The target is baculoviral IAP repeat-containing protein 5-like, from Myrmicinae.

Target sequence: MIIAEIPNTTSYFWKRNRSATYSSWPFKDSDKCNAERMADAGFYVVGDSNEPDLVECFMCGGQFSGWKPDDDPWRKHMKEYPLICPFVRFNKPDENKWSIKELCSLCKEYNIKVDMDNVKESLAKVRADTERIMHKQSIDRILNQDKYRKRPYRIINV

Starting binder sequence: MELTKEIVKEIKENYSEEESFEILKSGEPSEDFSPEAREELAFLQQFSLDDIQSAEDAREVLDLLS

A model of the two together, with the target as the first chain:
Amino acid sequence: MIIAEIPNTTSYFWKRNRSATYSSWPFKDSDKCNAERMADAGFYVVGDSNEPDLVECFMCGGQFSGWKPDDDPWRKHMKEYPLICPFVRFNKPDENKWSIKELCSLCKEYNIKVDMDNVKESLAKVRADTERIMHKQSIDRILNQDKYRKRPYRIINV
Amino acid sequence: MELTKEIVKEIKENYSEEESFEILKSGEPSEDFSPEAREELAFLQQFSLDDIQSAEDAREVLDLLS
């Protein structure tokens, strides 16, 4: 019933793709928040030159910035989202040590997240369309006040 | 690239649960496997197979990846 479809090779589900986002990372390999540890913790860079240390978790979508050299990314992730993030609950950040059943379990969680993101995107489009329509109706009322005095409706006796 | 769909399809269509277990544990492709299925089998072998200990375990994994 629930499918553990393995994410596409380009997905941020995979550490190598998260690691690839750190080309301009402002911390050194000697820092606790170095790129490798950041990628292990589930993070990939989403910030630009204005926020160069802004990252996002591939699983929960949690965003973090304001990193210091002695911050441990996994500790910070666990502290802020201990029960919400499925990757934190999974508690096995080293991809190289996963068993096949552990991979399947995490893929199920990731597929649920992808489905929820699609639902959220669909709802955001509906909300944006609704706000655009309501704004237009407000403008139309200002410009054509007489048109909005009466609403047509019918009374139906059952 | 669909990472497991060809190998799961070929195994589920052509092999018993016992044969599926042996294929997954050994990593030895059948001569009949397509190039895509061979690559996908090699991909699956990057992960520890220690928690596959029976034909039923193999079936469960293959069902999850379908």

Every structure and binding outcome here comes from a prediction model, and none has been measured.

## Mutant 1

The binder swaps are aspartate 51 to glutamate, aspartate 57 to glutamate and serine 66 to asparagine. Predicted affinity decreases sharply, and the starting design remains the parent.

In the parent, loop residue Asp51 hydrogen-bonds to target Ser99 and, through a backbone bond, to Lys101. Asp57 in helix 4 forms a salt bridge with the same lysine, while Ser66 only grazes target Ile3. The mutant cannot be placed reliably. Glutamate keeps the charge but adds a carbon, so side-chain length may matter here.

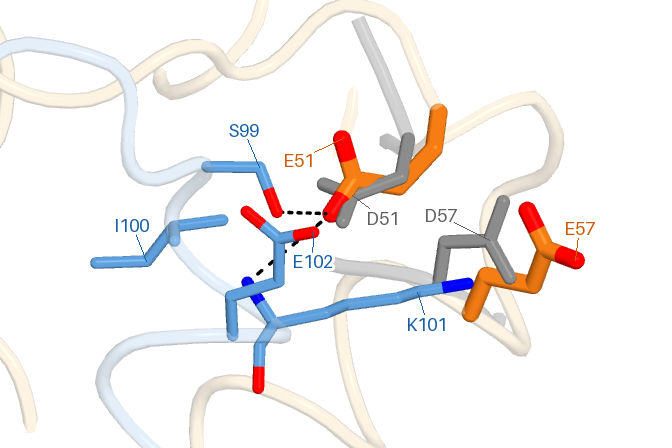
Aspartates 51 and 57 to glutamate near target Ser99 and Lys101, with old side chains gray, new ones orange and target residues blue. In every panel, a dashed line is a polar contact in that particular model; only those that persist from model to model count as bonds in the text.

## Mutant 2

Leucine 3 goes to asparagine, phenylalanine 47 to tyrosine and glutamate 60 to glutamine. The calculation strongly disfavors this set.

The parent's Leu3 rests on target Ile6 and Thr9, and its Phe47 nestles among target Trp14, Trp98, Ile100 and Leu103. Glu60 has no lasting partner. No dependable complex emerges, perhaps because an amide and a hydroxyl bring polarity to largely hydrophobic contacts.

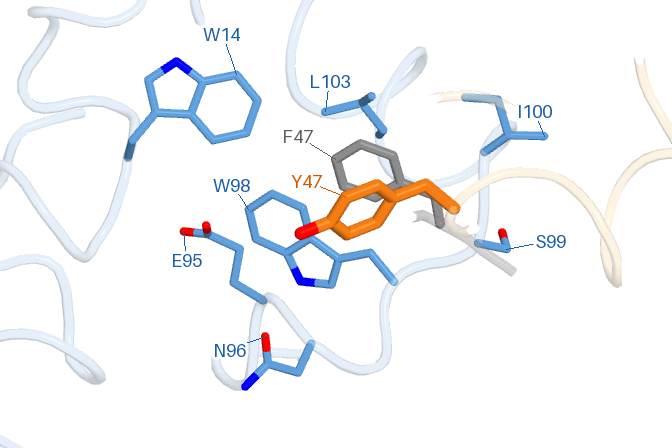
Phenylalanine 47 to tyrosine, overlaid on the parent's pose, with target Trp14, Trp98, Ile100 and Leu103.

## Mutant 3

This mutant combines glutamate 17 to aspartate with leucine 64 to glutamate. It is predicted to bind more tightly and becomes the parent.

Binder position 17, in helix 2, stays off the interface. In helix 4, Leu64 lay against target Cys104 and Lys108. Glu64 gives up the cysteine but adds a salt bridge to the lysine, keeping the backbone hydrogen bond with target Ala4. The new charge pair is the likeliest explanation, although the swaps are not tested separately.

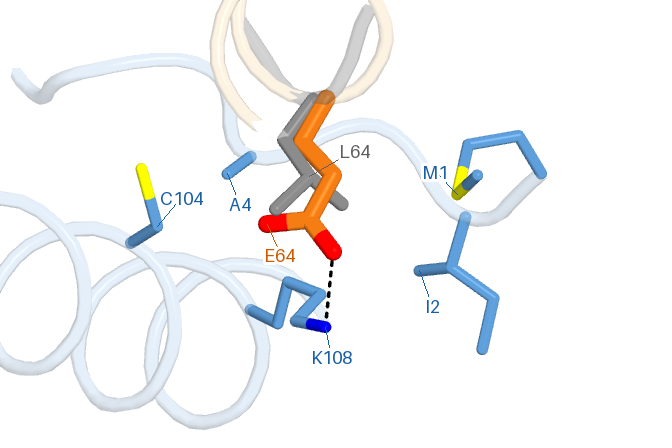
Leucine 64 to glutamate beside target Ala4, Cys104 and Lys108.

## Mutant 4

With aspartate 57 to methionine and glutamate 64 to asparagine, the predicted effect is strongly negative.

These helix 4 acids pair with target Lys101 and Lys108, respectively, and neither neutral replacement can form a salt bridge. The model finds no convincing binding mode. Because an earlier design managed with uncharged leucine at 64, lost charge at that position is unlikely to be the whole story.

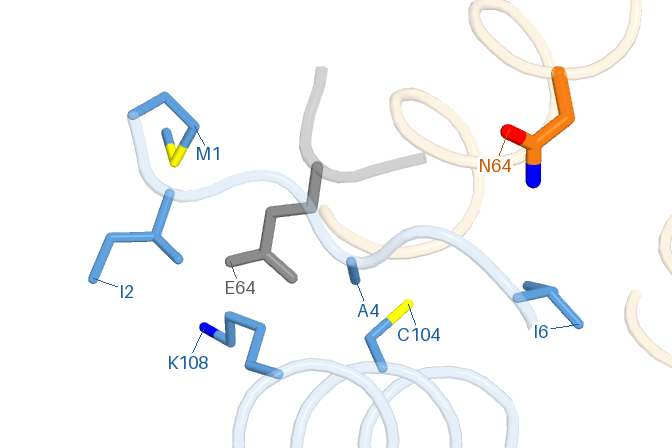
Glutamate 64 to asparagine, superimposed on the parent's pose, near target Ala4, Cys104 and Lys108.

## Mutant 5

Serine 48 to asparagine is paired with glutamate 64 to leucine. Predicted affinity decreases, so the parent stands.

In the binder's loop, Asn48 reproduces serine's backbone hydrogen bonds to target Trp98 and Ile100 and its contact with Ser99. Leu64 recovers target Cys104 but loses the salt bridge to Lys108, and a new bridge from binder Glu60 to target Lys101 apparently fails to compensate. This mirrors mutant 3 and supports a preference for glutamate at 64.

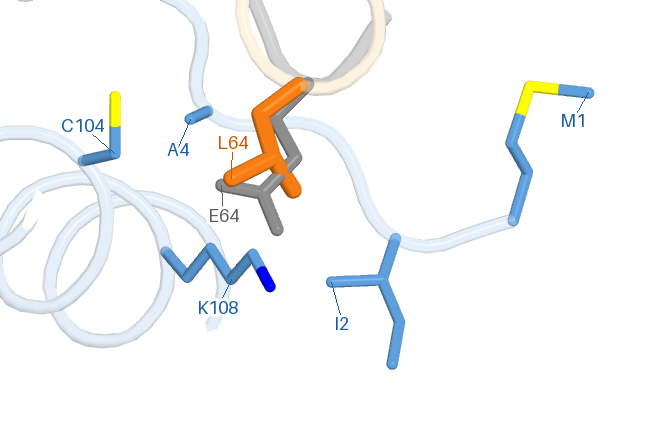
Glutamate 64 to leucine with target Ala4, Cys104 and Lys108.

## Mutant 6

The swaps are methionine 1 to glutamine, aspartate 63 to glycine and glutamate 64 to threonine. The mutant is predicted to bind far more weakly.

The parent's Met1 merely brushes target Asn8, as its Asp63 does target Met1 and Ile3. The mutant's placement is uncertain. Threonine cannot replace the salt bridge to target Lys108, and glycine next to a beta-branched residue may loosen the end of helix 4.

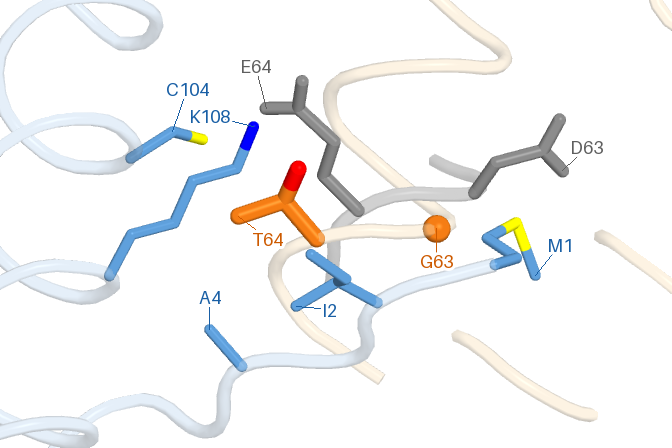
Glutamate 64 to threonine and aspartate 63 to glycine near target Met1, Ala4 and Lys108.

## Mutant 7

Here the binder takes leucine 44 to glutamate, aspartate 63 to tryptophan and serine 66 to alanine. Predicted affinity falls steeply.

No trustworthy complex results, and the old contacts do not explain why: Leu44 in helix 3 just reaches target Ile100, and the other two only skim the target's N-terminus. Charge near a hydrophobic surface, or tryptophan's bulk, could be responsible.

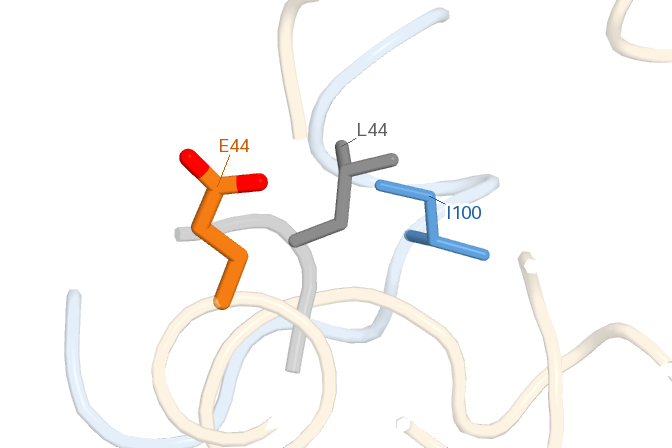
Leucine 44 to glutamate, modelled on the parent's pose, beside target Ile100.

## Mutant 8

Threonine 4 changes to valine, phenylalanine 43 to leucine and leucine 65 to aspartate. The combination is heavily disfavored by the calculation.

All three parent residues touch target Ile6. Phe43 in helix 3 also meets target Trp14, and Leu65 in helix 4 meets Cys104. The mutant has no well-defined position. Shrinking the aromatic side chain and putting a carboxylate against nonpolar residues could each disrupt this cluster.

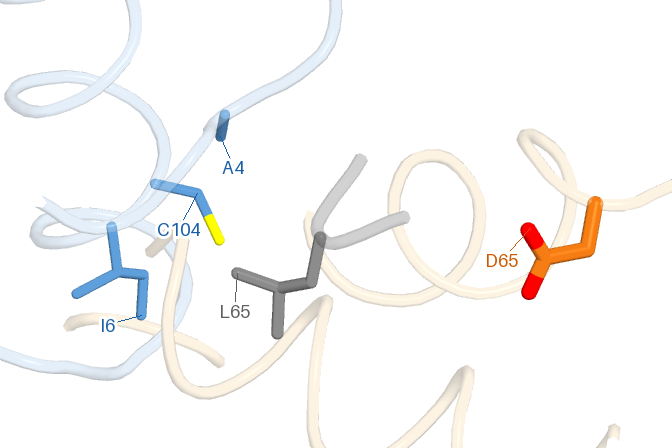
Leucine 65 to aspartate, laid over the parent's pose, with target Ala4, Ile6 and Cys104.

## Mutant 9

For serine 48 to aspartate, leucine 49 to lysine and glutamate 64 to leucine, the predicted effect is large and negative.

The parent's Ser48 pairs its backbone with target Trp98 and Ile100, and Leu49 leans on Ile100. Leu64 cannot form the bridge to target Lys108, but mutant 5 remained docked with that swap, whereas this one has no reliable placement. Suspicion therefore falls on the new loop charges.

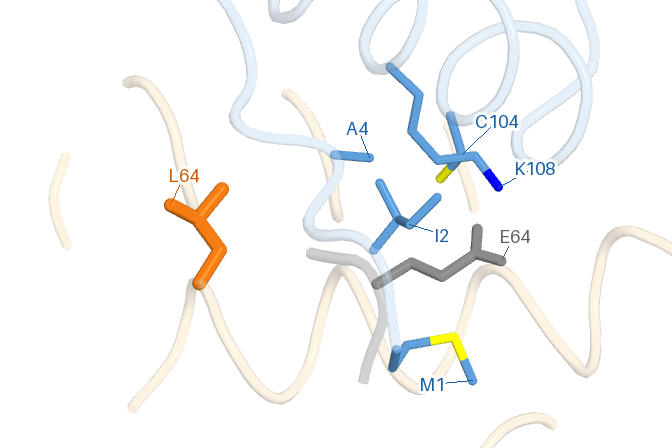
Glutamate 64 to leucine, shown on the parent's pose, near target Cys104 and Lys108.

## Mutant 10

The binder receives glutamate 6 to asparagine, leucine 49 to serine and leucine 65 to methionine. Predicted affinity increases, and all three swaps carry forward.

Binder position 6, in helix 1, has no steady partner either way. Ser49 only grazes target Ile100, which leucine pressed against. Met65 keeps target Cys104 but loses Ile6. Around target Lys101, binder Ile52 gains contact, while Asp51 loses its backbone hydrogen bond and Asp57 its close packing. These shifts do not explain the gain, though they suggest that position 49 need not be hydrophobic.

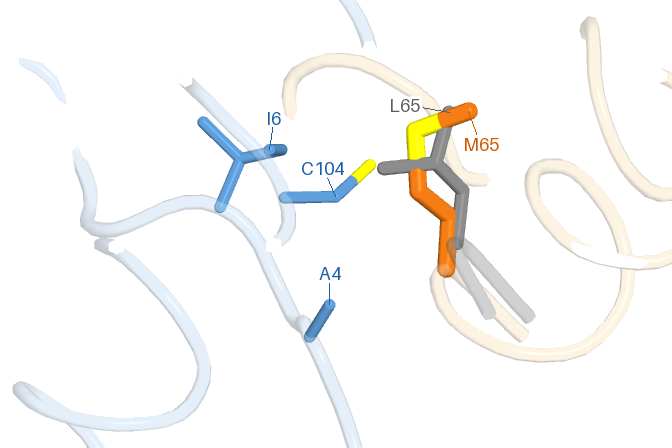
Leucine 65 to methionine beside target Ala4, Ile6 and Cys104.

## Mutant 11

Leucine 44 to isoleucine comes with serine 48 to methionine and aspartate 63 to serine. Much weaker binding is predicted.

In the parent, Leu44 lightly touches target Ile100 and Asp63 has no regular partner. Ser48 supplies the backbone pairing with target Trp98 and Ile100. The model cannot settle on a complex. Methionine may fit this loop less well than small, polar serine or asparagine, though the other swaps could also disturb their helices.

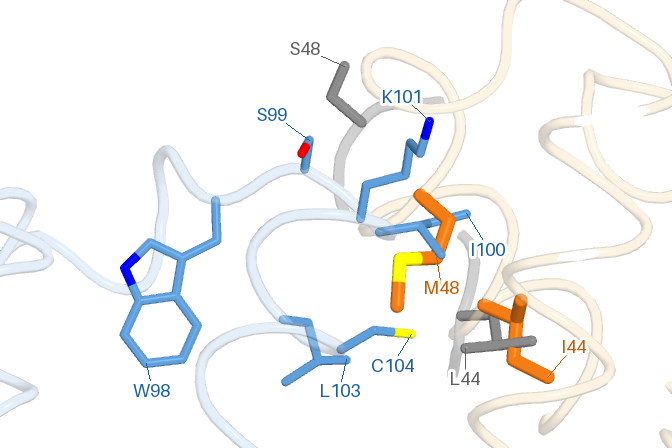
Serine 48 to methionine and leucine 44 to isoleucine, on the parent's pose, with target Trp98, Ser99 and Ile100.

## Mutant 12

The swaps are threonine 4 to valine, glutamine 45 to asparagine and glutamine 46 to arginine. The calculation favors this mutant, which takes over as parent.

Val4 keeps threonine's contact with target Ile6, presenting a methyl in place of the hydroxyl. Neither helix 3 glutamine engaged the target. Asn45 still does not, but Arg46 forms a salt bridge with target Glu95. Binder Asp51 and Asp57 regain their lost contacts with target Lys101 as Ile52 withdraws from it. The new bridge and the nonpolar match are both plausible contributors.

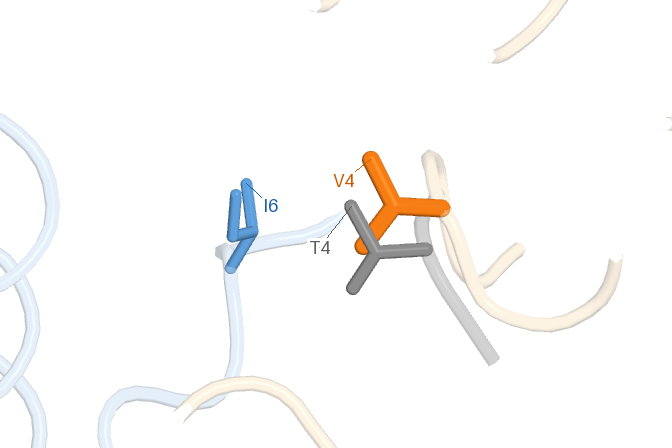
Threonine 4 to valine next to target Ile6.

## Mutant 13

Isoleucine 7 goes to leucine, isoleucine 11 to leucine and glutamate 31 to proline. Predicted affinity is essentially unchanged, and the parent is kept.

The two helix 1 positions and the loop position lie off the interface before and after. Binder Leu44 settles more firmly on target Ile100, without evident benefit.

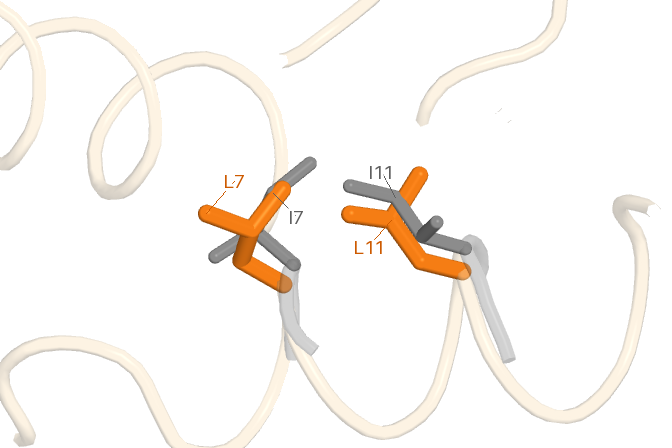
Isoleucines 7 and 11 to leucine, with no target residue near enough to show.

## Mutant 14

This set is valine 4 to aspartate, aspartate 63 to leucine and glutamate 64 to isoleucine. Its predicted effect is strongly negative.

Asp4 loses valine's contact with target Ile6, and neighboring binder Leu3 leaves target Thr9. Leu63 drops a faint contact with target Met1. Ile64 touches target Cys104 but forfeits both the Lys108 salt bridge and the Ala4 backbone bond. Binder Val61 gains contact with target Ile100, seemingly too little to offset the loosened hold on the target's N-terminal stretch.

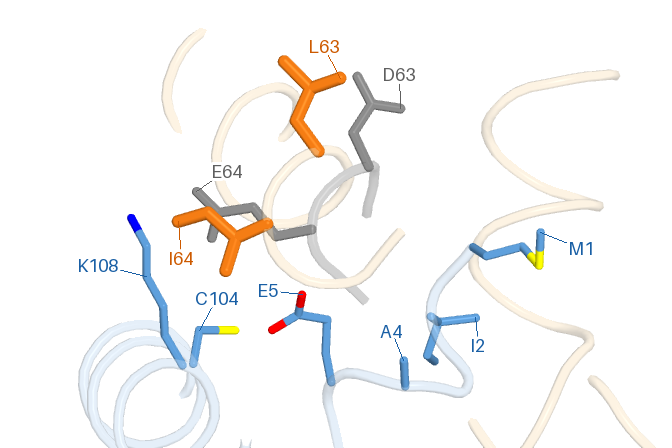
Glutamate 64 to isoleucine and aspartate 63 to leucine near target Met1, Ala4, Cys104 and Lys108.

## Mutant 15

With leucine 44 to tyrosine, phenylalanine 47 to tyrosine and aspartate 57 to asparagine, predicted affinity drops markedly.

No credible binding mode appears. Tyr44 adds bulk where leucine barely reached target Ile100, and Asn57 lacks the charge that paired with target Lys101. As in mutant 2, Tyr47 would bring a hydroxyl to the hydrophobic site by target Trp14 and Trp98. The repeat is suggestive, but neither mutant isolates it.

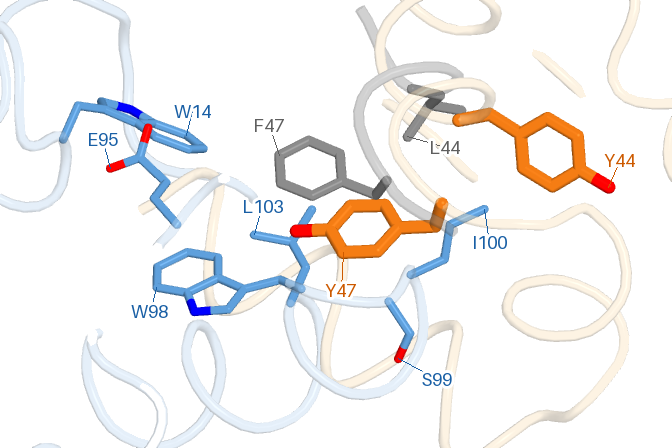
Phenylalanine 47 and leucine 44 to tyrosine, overlaid on the parent's pose, with target Trp14, Trp98, Ile100 and Leu103.

## Mutant 16

Serine 30 to alanine and glutamine 53 to glutamate leave predicted binding about level, and the parent stays.

Both sit in binder loops, and neither the old nor the new side chains make sustained contact with the target, which fits the neutral result.

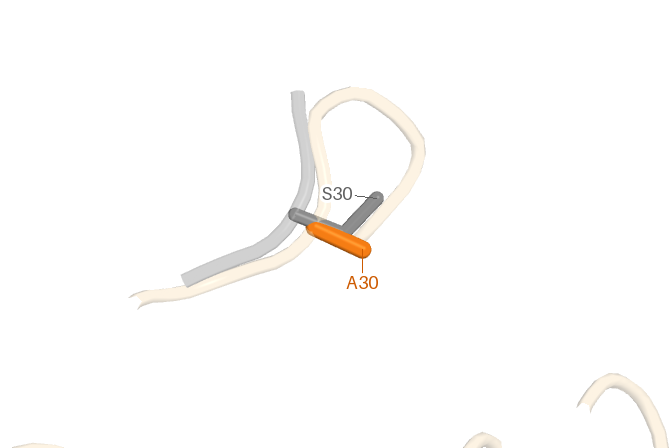
Serine 30 to alanine, with no target residue within drawing range.

## Mutant 17

The binder swaps are glutamate 2 to histidine, leucine 44 to isoleucine and arginine 46 to leucine. The calculation strongly disfavors them.

Histidine could relieve the like-charge pairing of binder Glu2 with target Glu5, but leucine cannot maintain Arg46's bridge to target Glu95. Earlier designs docked without that bridge, so its loss hardly explains why this mutant cannot be placed. Ile44, shared with mutant 11, is another suspect: it puts a beta-branched residue in helix 3, near target Ile100.

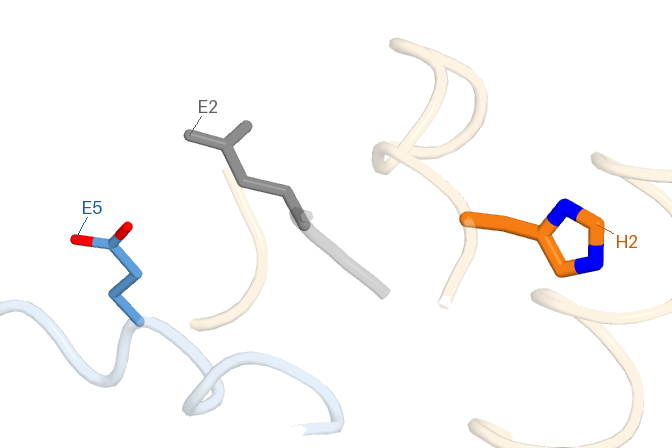
Glutamate 2 to histidine, set on the parent's pose, beside target Glu5.

## Mutant 18

Arginine 46 becomes glutamate, serine 48 proline and glutamate 64 proline. The mutant is predicted to bind much more weakly.

Its orientation is unresolved. Glu46 would face target Glu95 with the same charge, and position 64 can no longer bridge to target Lys108. Proline lacks an amide hydrogen and constrains the chain, which probably disturbs the backbone bonds from position 48 to target Trp98 and Ile100, and from 64 to target Ala4.

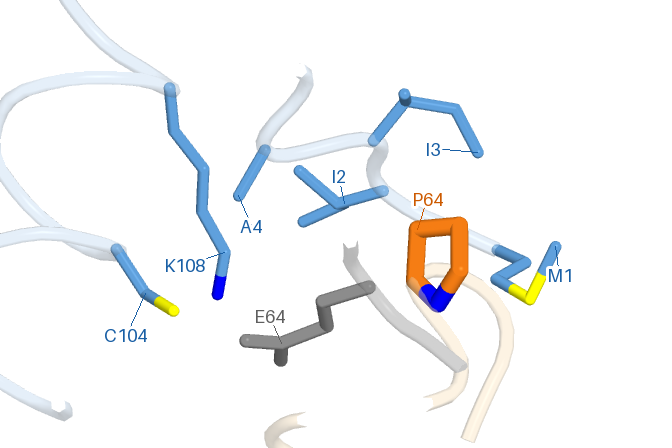
Glutamate 64 to proline, superimposed on the parent's pose, near target Ala4, Cys104 and Lys108.

## Mutant 19

Aspartate 51 to proline accompanies aspartate 57 to tyrosine. Predicted affinity decreases greatly.

Proline cannot reproduce Asp51's side-chain hydrogen bonding near target Ser99 and Lys101, and tyrosine cannot replace Asp57's salt bridge to that lysine. No dependable complex forms. Together with mutant 1, this suggests that the site prefers short acidic side chains.

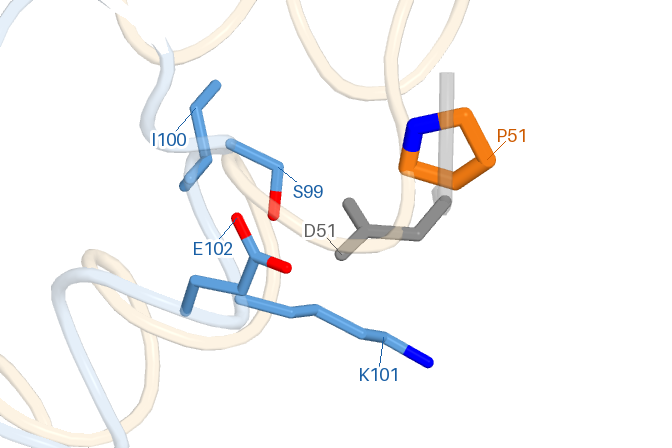
Aspartate 51 to proline, modelled on the parent's pose, with target Ser99, Ile100 and Lys101.

## The resulting design

Mutant 12 is the best overall, carrying the swaps from mutants 3, 10 and 12. It is predicted to bind far more tightly than the starting design, with a confidently modelled interface.

Final binder sequence: MELVKNIVKEIKENYSDEESFEILKSGEPSEDFSPEAREELAFLNRFSSDDIQSAEDAREVLDEMS

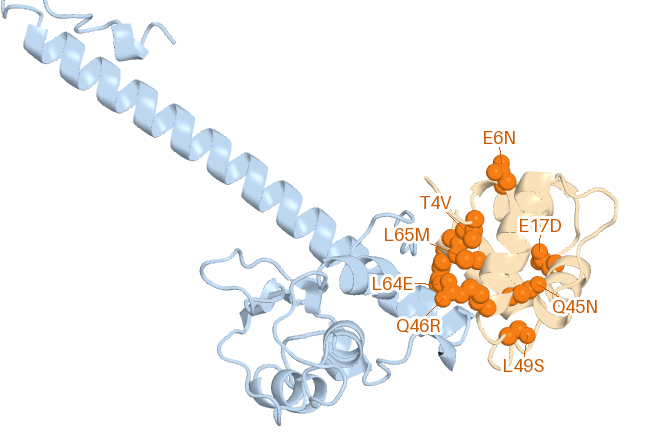
The complete complex, with the target pale blue, the binder pale orange and side chains changed from the start as orange spheres.

## What the predictions favor

Since swaps always come in groups, each preference is an inference. The predictions favor a hydrophobic center, with binder Phe47 among target Trp14, Trp98, Ile100 and Leu103. Binder Leu3, Val4, Phe43 and Met65 gather around target Ile6, with Met65 also touching Cys104. Binder Ile52 and Val61 add nonpolar contact with target Ile100 and Lys101, respectively.

Around that center, they favor matched charges and hydrogen bonds: binder Arg46 for target Glu95, Asp51 for Ser99 and Lys101, Asp57 for Lys101, and Glu64 for Lys108. Serine suits binder position 48, whose backbone pairs with target Trp98 and Ile100, just as the backbone at 64 pairs with target Ala4. Position 49 accepts serine, and positions 7, 11, 30, 31 and 53 tolerate the swaps tried.

The calculations argue against charge at binder positions 3, 4 or 65 only indirectly, through polar swaps made in combination, but nonpolar side chains there are the safer choice. They also suggest avoiding tyrosine at 47, proline at the backbone-bonding positions, and longer or neutral replacements for Asp51 and Asp57. Binder Leu44 and Asp63 warrant caution despite their faint contacts, since every mutant that changes either is strongly disfavored.